Mutating an antibody against a helix-turn-helix XRE-family like protein

The target is a helix-turn-helix XRE-family like protein, or one domain of it: MDQMDSIAVRIRIAMARENVSARELATRTNLSESTIYKASKEENDEKTSLKTIRLLADALNVSAKWLACLE

The starting antibody Fv has heavy (HC) and light (LC) chains, each numbered sequentially: VH: QVQLVESGGGVVQPGRSLRLSCAASGFTVISAYMHWVRQAPGKGLEWVAVMNQYRNSADYVDSVKGRFTISRDNSKNTLYLQMNRLRAEDTAVYYCARETIEELPDDDLGRVPSEYVWGQGTTVTVSS VL: DIQMTQSPSSLSASVGDRVTITCRASQGIENALGWYQQKPGKAPKRLIYAADNLESGVPSRFSGSGSGTEFTLTISSVQPEDFVTYYCLQDLWSPLTFGGGTKVEIK

This is the structural model for those sequences.
Amino acid sequence: MDQMDSIAVRIRIAMARENVSARELATRTNLSESTIYKASKEENDEKTSLKTIRLLADALNVSAKWLACLE
Amino acid sequence: QVQLVESGGGVVQPGRSLRLSCAASGFTVISAYMHWVRQAPGKGLEWVAVMNQYRNSADYVDSVKGRFTISRDNSKNTLYLQMNRLRAEDTAVYYCARETIEELPDDDLGRVPSEYVWGQGTTVTVSS
Amino acid sequence: DIQMTQSPSSLSASVGDRVTITCRASQGIENALGWYQQKPGKAPKRLIYAADNLESGVPSRFSGSGSGTEFTLTISSVQPEDFVTYYCLQDLWSPLTFGGGTKVEIK
Repeated sequence: MDQMDSIAVRIRIAMARENVSARELATRTNLSESTIYKASKEENDEKTSLKTIRLLADALNVSAKWLACLE
Repeated sequence: QVQLVESGGGVVQPGRSLRLSCAASGFTVISAYMHWVRQAPGKGLEWVAVMNQYRNSADYVDSVKGRFTISRDNSKNTLYLQMNRLRAEDTAVYYCARETIEELPDDDLGRVPSEYVWGQGTTVTVSS
Repeated sequence: DIQMTQSPSSLSASVGDRVTITCRASQGIENALGWYQQKPGKAPKRLIYAADNLESGVPSRFSGSGSGTEFTLTISSVQPEDFVTYYCLQDLWSPLTFGGGTKVEIK
């Protein structure tokens, strides 16, 4: 299966590009590591709130619209 | 325990500059979203600027872009608003506000409300 | 930017009246809306967060409802201390935006 373009995929791409672990991202966002792991899984794309996506985008230095797959 | 104390307001002529300070205690300014919000006399609240947590990225309301600069000094635990080329419409009480994330316990990925703490405000009057 | 349209801009009520204030967002903001009360000369105080959650210590006569683009603050029985100004704030997207405010006045 080709890697789909999705919220979870873009989170993992941004984390890899920034060389940021889930632990460090949790520190930067004040979210639990559990929330970050769940948001990184494609099965949760429809459940991940836009607020969570905004927080992750800010911490990963990417556009929130891009991370939300709105551009 | 958490406190924000604004200072640096005053009366200035149009075209001049002021620098507002927001001294924080009970938390570190880098660990939170830090905001400036203003309220003109007899008017509503207007968001002015934000400094993102753990990064130097900032955003501004359009009417102040290019004139105002938000910054922080982590060693002094203080947030700043540099206001250049002041105009009469910048006359307001300026509030500093801390935004932090309080993730709610639940089964969903959805509930991450923000918590806000406000300072008492500092008054800027721009008049000729 | 998301525009918050708050209505009415002012209203008159008697003690004991039910008061309803609305905010409309120009785009969907899920439940990222807070309701704030501001007394003259004071910083705003949050009453409701995430559209419908009552802040600790806020009287139960205050309630919030709505999601997406339409939101309502209700005061079920207005008390003398409630004749102040109220604002909504969306905090989903930067820049954060406030509604224009509603001044609740004694009739």

All structures and outcomes here are a model's predictions, plausible but untested by experiment.

What happens with LC D91H, in CDR-L3? It is predicted to be very harmful. The aspartate forms a salt bridge with target K51 and hydrogen bonds to it through its backbone. With histidine, the antibody cannot be placed reliably, perhaps because that lysine needs a negative partner.

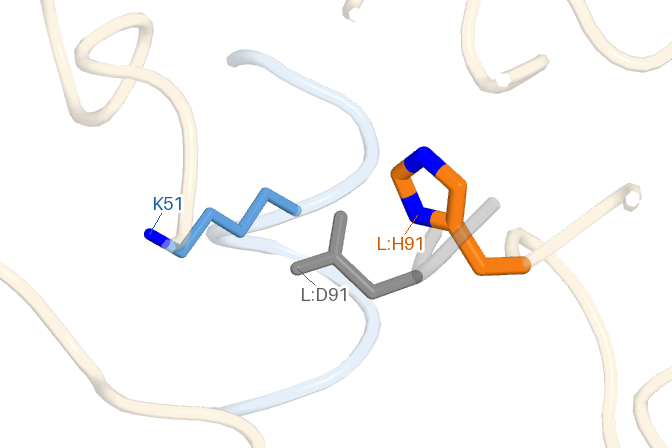
LC D91H beside target K51, with the old side chain in gray, the new in orange and the target in blue. These views use one predicted model apiece and draw its polar contacts as dashes; the discussion ignores those that don't recur across predictions.

How does HC L109M/G110M with LC D91G/L92M fare? This candidate is also predicted to be severely harmful. In the baseline, HC L109 rests against target residues including K38 and K47, the HC G110 backbone bonds to target S49, and LC L92 lies against target L50 and K51. No dependable arrangement emerges afterward. Losing LC D91 may contribute, but the mutations cannot be separated.

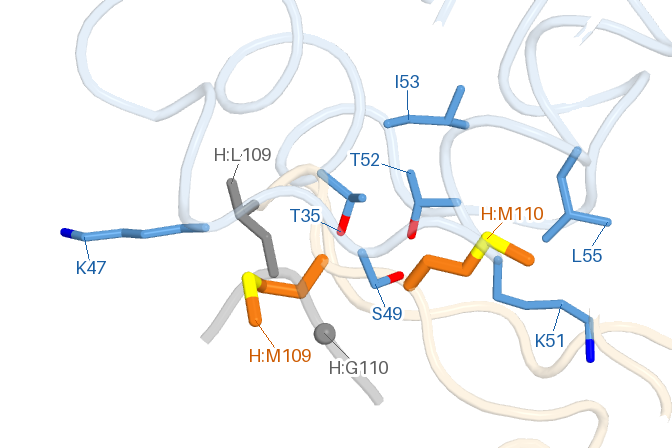
HC L109M/G110M overlaid on the earlier design's pose, near target T35, K47, S49 and T52.

What about HC N52K, in CDR-H2? The mutation is predicted to be helpful and enters the baseline. Asparagine simply rests against target D58. Lysine keeps that contact and adds a salt bridge, so complementary charge is the likely benefit.

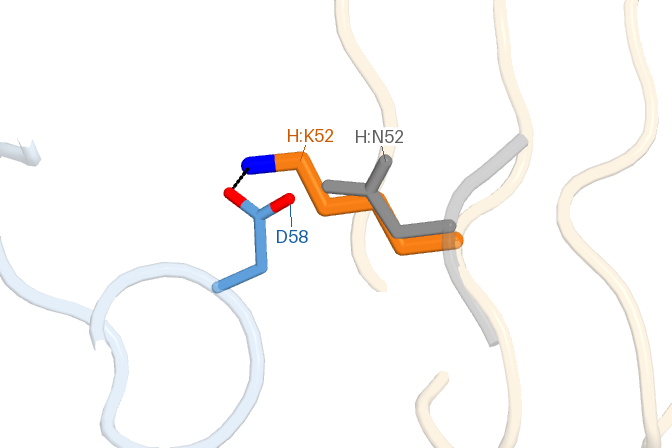
HC N52K beside target D58.

What does HC Y54P do in the same loop? It is predicted to be harmful. Tyrosine lies against target T27 and R28, whereas proline reaches only R28. The smaller ring covers less surface and may also constrain the loop.

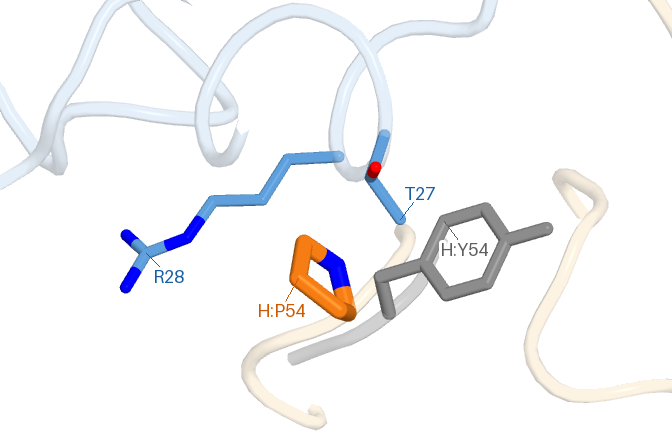
HC Y54P with target T27 and R28.

Where does HC N56D/E102R/E103D/P113S lead? The set is predicted to be helpful and is carried forward. Only HC E103, in CDR-H3, has lasting contacts beforehand, touching target L31 and hydrogen bonding to S32 and T35, and the shorter aspartate merely grazes them. Elsewhere, HC E99 gains a salt bridge with target K51, HC R55 bonds to the target A59 backbone, and HC Q53 trades the target R28 backbone for N30. The benefit may be indirect, and no single mutation can claim it.

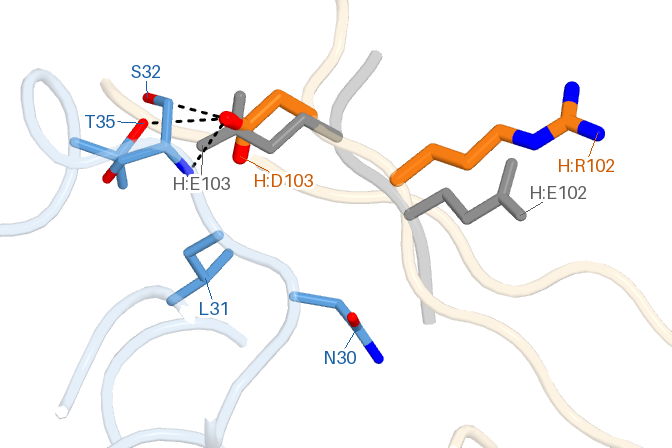
HC E102R/E103D near target N30, L31, S32 and T35.

What follows from HC K52S/V112I? The pair is predicted to be strongly harmful. Serine replaces the salt bridge to target D58 with a hydrogen bond, although HC R55 now pairs with that aspartate. In CDR-H3, isoleucine extends valine's contact with target K51 to L31 and T52. Either the lost charge or crowding could be responsible.

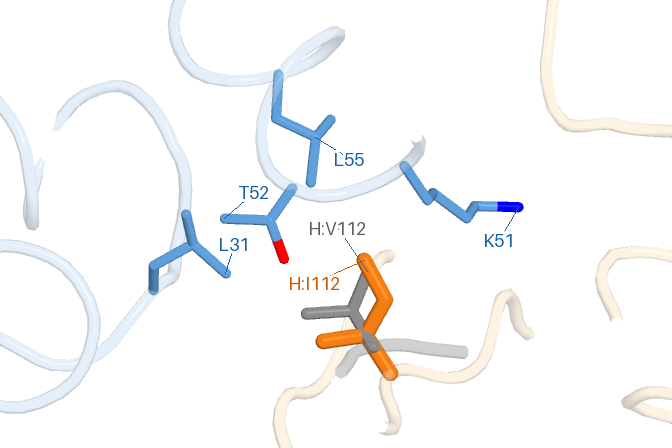
HC V112I among target L31, K51, T52 and L55.

How does CDR-H2 take HC Q53R? This mutation is predicted to be harmful. Glutamine hydrogen bonds to target N30 and the T29 backbone, while arginine only leans on T29. The backbone bond from HC S31 to target N30 also disappears. A neutral amide, able to both donate and accept hydrogen bonds, seems better suited here.

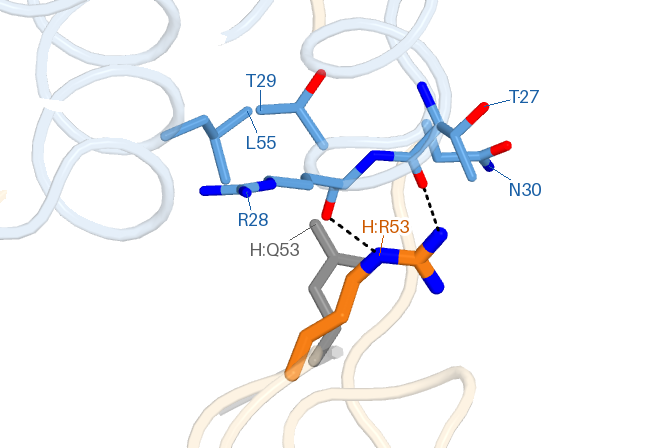
HC Q53R near target R28, T29 and N30.

And HC Y33R/D103V? Together they are predicted to be very harmful. HC Y33, in CDR-H1, lies against target L55 and D58 and hydrogen bonds to D58, while HC D103 only brushes the target. The candidate has no reliable placement. The tyrosine's larger role makes its loss the likelier cause, though this pair cannot establish that.

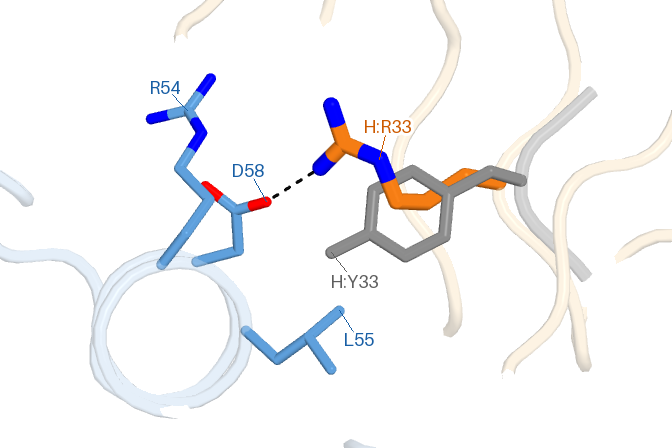
HC Y33R with target R54, L55 and D58.

Does HC K52R make a difference? It is predicted to be harmless, with no clear gain, so lysine stays. Arginine preserves both the packing and the salt bridge with target D58, suggesting that positive charge matters more here than the shape that carries it.

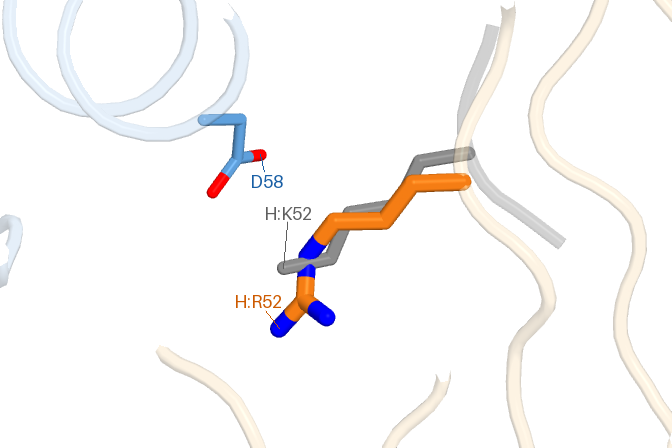
HC K52R beside target D58.

What of HC R111K/S114N, in CDR-H3? This pair is likewise predicted to be harmless, and the baseline stands. HC R111 only skims target S49, so lysine has little to lose. HC S114 hydrogen bonds to target K51, which asparagine hardly reaches. That bond may be dispensable because K51 has acidic partners.

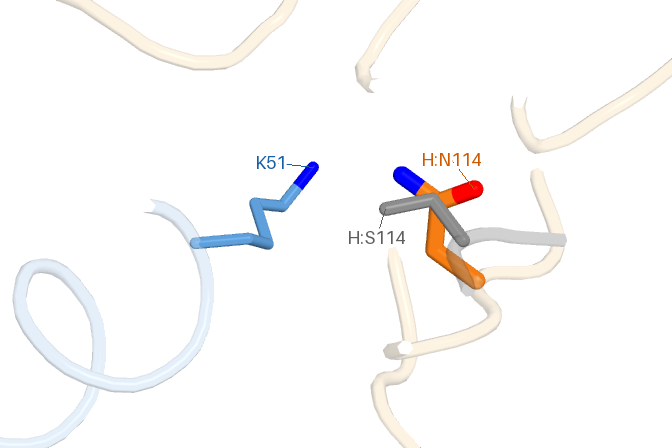
HC S114N beside target K51.

What if HC Q53N accompanies LC L92W? The combination is predicted to be severely harmful. The baseline glutamine bonds to target T29 and N30, while the leucine sits against target L50 and K51, its backbone bonding to R54. The new complex is too uncertain to interpret. Asparagine may fall short, tryptophan may be too bulky, or both.

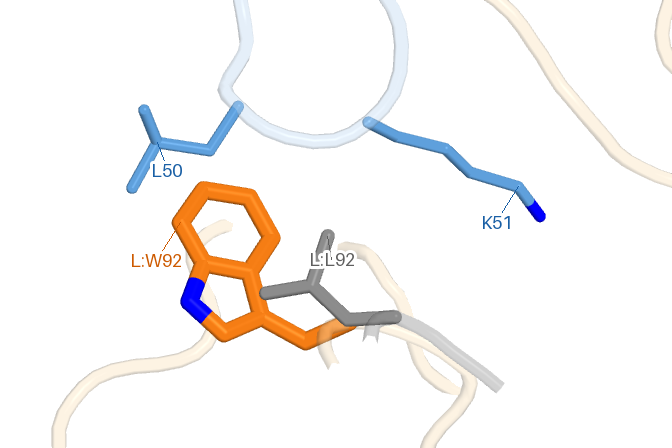
LC L92W with target L50 and K51.

How does HC Y33W do on its own? It is predicted to be very harmful. Tyrosine offers a ring to target L55 and a hydrogen bond to D58, and with tryptophan no trustworthy pose appears. Being aromatic is apparently insufficient, so tyrosine's size, its hydroxyl or both probably matter.

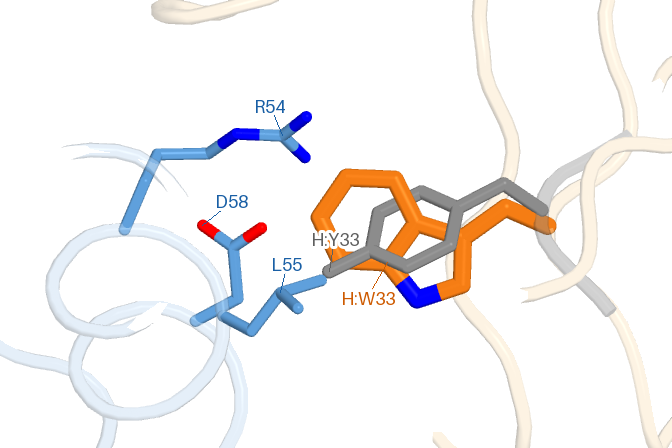
HC Y33W overlaid on the earlier design's pose, near target R54, L55 and D58.

What comes of HC Y33L with LC E30S/L92E/W93Q? This candidate is predicted to be strongly harmful. Besides removing the tyrosine, it replaces LC residues that all touch target L50, with LC W93 also covering target A64 and K65. The antibody finds no settled position. Polar replacements may suit this largely hydrophobic patch poorly, but losing the tyrosine could be enough.

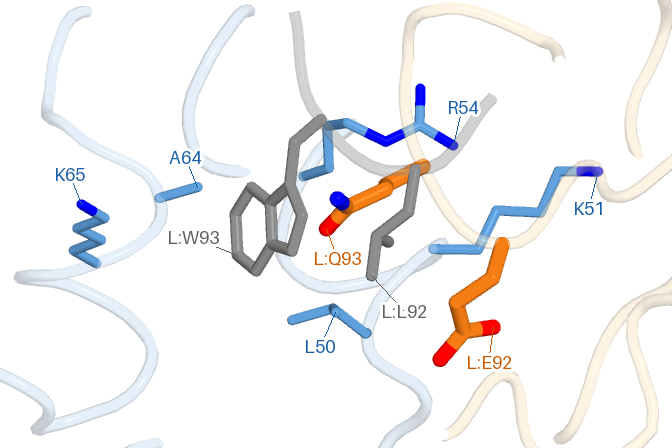
LC L92E/W93Q near target L50, K51, R54, A64 and K65.

What does HC Q53K bring? It is predicted to be harmful. Lysine retains the hydrogen bond to target N30 but gives up glutamine's contacts with T29, and HC S31 again loses its bond to target N30. A long, positive side chain seems unable to support the same network.

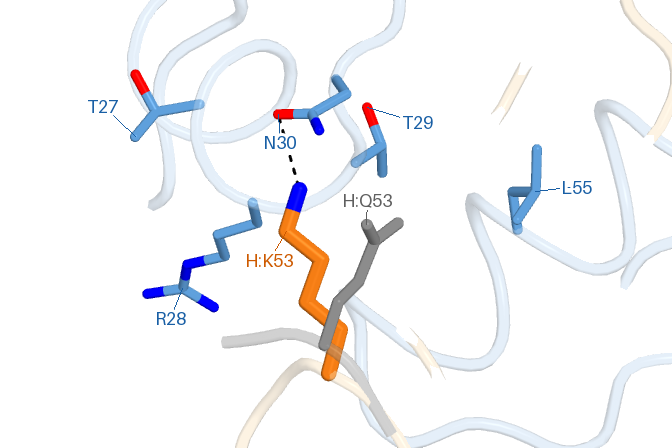
HC Q53K near target R28, T29 and N30.

How about HC L104D with LC A32D? The pair is predicted to be helpful and joins the baseline. In CDR-L1, alanine scarcely reaches target K51, whereas aspartate packs against it, plausibly adding favorable charge although no salt bridge appears. HC position 104, in CDR-H3, has no lasting contact either way, but neighboring HC D103 now settles against target L31. Either mutation could supply the gain.

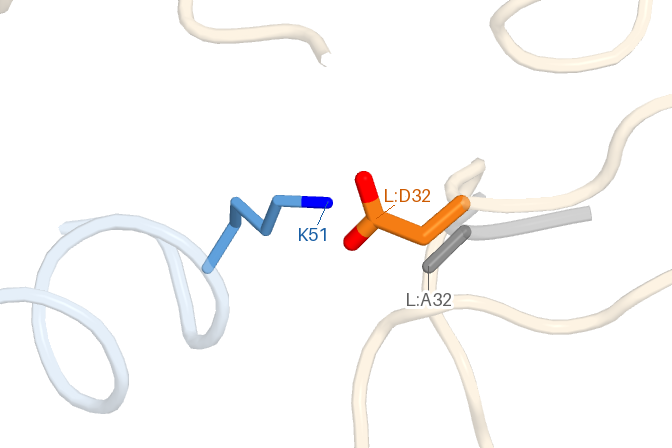
LC A32D beside target K51.

How does HC Q53R behave on this baseline? Once more, it is predicted to be harmful. Arginine bonds to the backbone of target T27 and R28, abandoning glutamine's partners T29 and N30, and HC S31 loses its bond too. The new bonds apparently do not compensate.

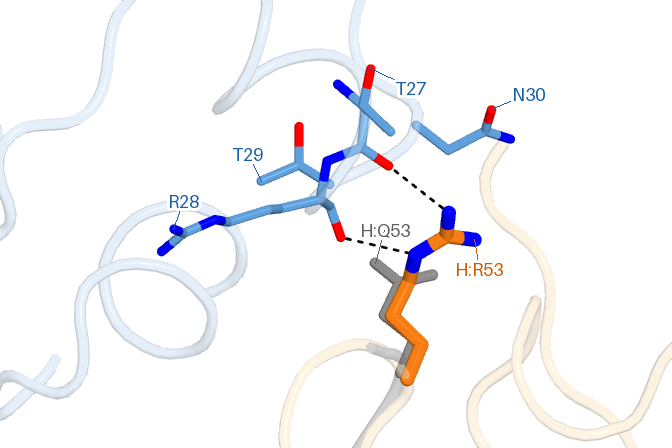
HC Q53R with target T27, R28, T29 and N30.

What results from HC D107Y with LC D91L? The candidate is predicted to be very harmful. In CDR-H3, tyrosine loses only a glancing contact with target K38. Leucine keeps its backbone bonds to target K51 and R54 but cannot form the salt bridge with K51, and LC D32 forms one instead. This fits a need for an acid at LC position 91, though the tyrosine may share the blame.

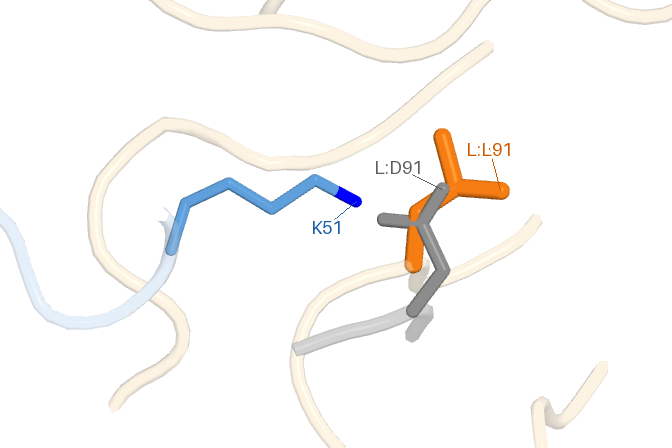
LC D91L beside target K51.

The best design carries HC N52K/N56D/E102R/E103D/L104D/P113S and LC A32D, and is predicted to be far better than the start: VH: QVQLVESGGGVVQPGRSLRLSCAASGFTVISAYMHWVRQAPGKGLEWVAVMKQYRDSADYVDSVKGRFTISRDNSKNTLYLQMNRLRAEDTAVYYCARETIRDDPDDDLGRVSSEYVWGQGTTVTVSS VL: DIQMTQSPSSLSASVGDRVTITCRASQGIENDLGWYQQKPGKAPKRLIYAADNLESGVPSRFSGSGSGTEFTLTISSVQPEDFVTYYCLQDLWSPLTFGGGTKVEIK

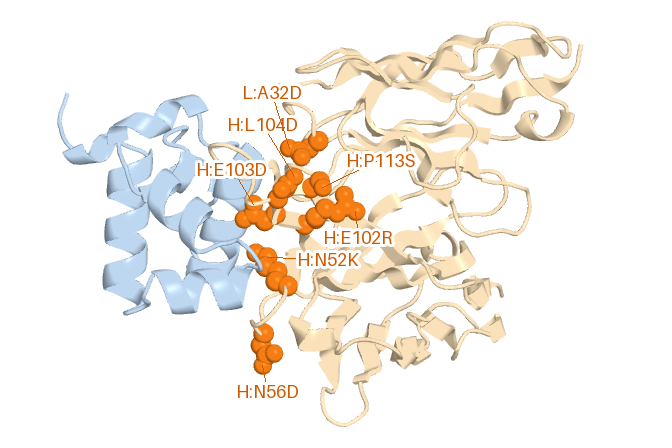
The final complex, with the target in pale blue, the antibody in pale orange and the side chains changed from the start as orange spheres.

So what does this target want? The predictions favor complementary charges: lysine or arginine at HC 52 for target D58, and acids around target K51, most clearly LC D91, accompanied by HC E99 and LC D32. They favor tyrosine at HC 33 against target L55 and D58, glutamine at HC 53 for target T29 and N30, and tyrosine over proline at HC 54. Hydrophobic LC L92 and W93 around target L50 also look worth keeping, although they change only alongside other mutations. There is some latitude at HC 111 and 114, but the predictions discourage removing the acid at LC 91, replacing HC Y33, or putting a long, positive side chain at HC 53.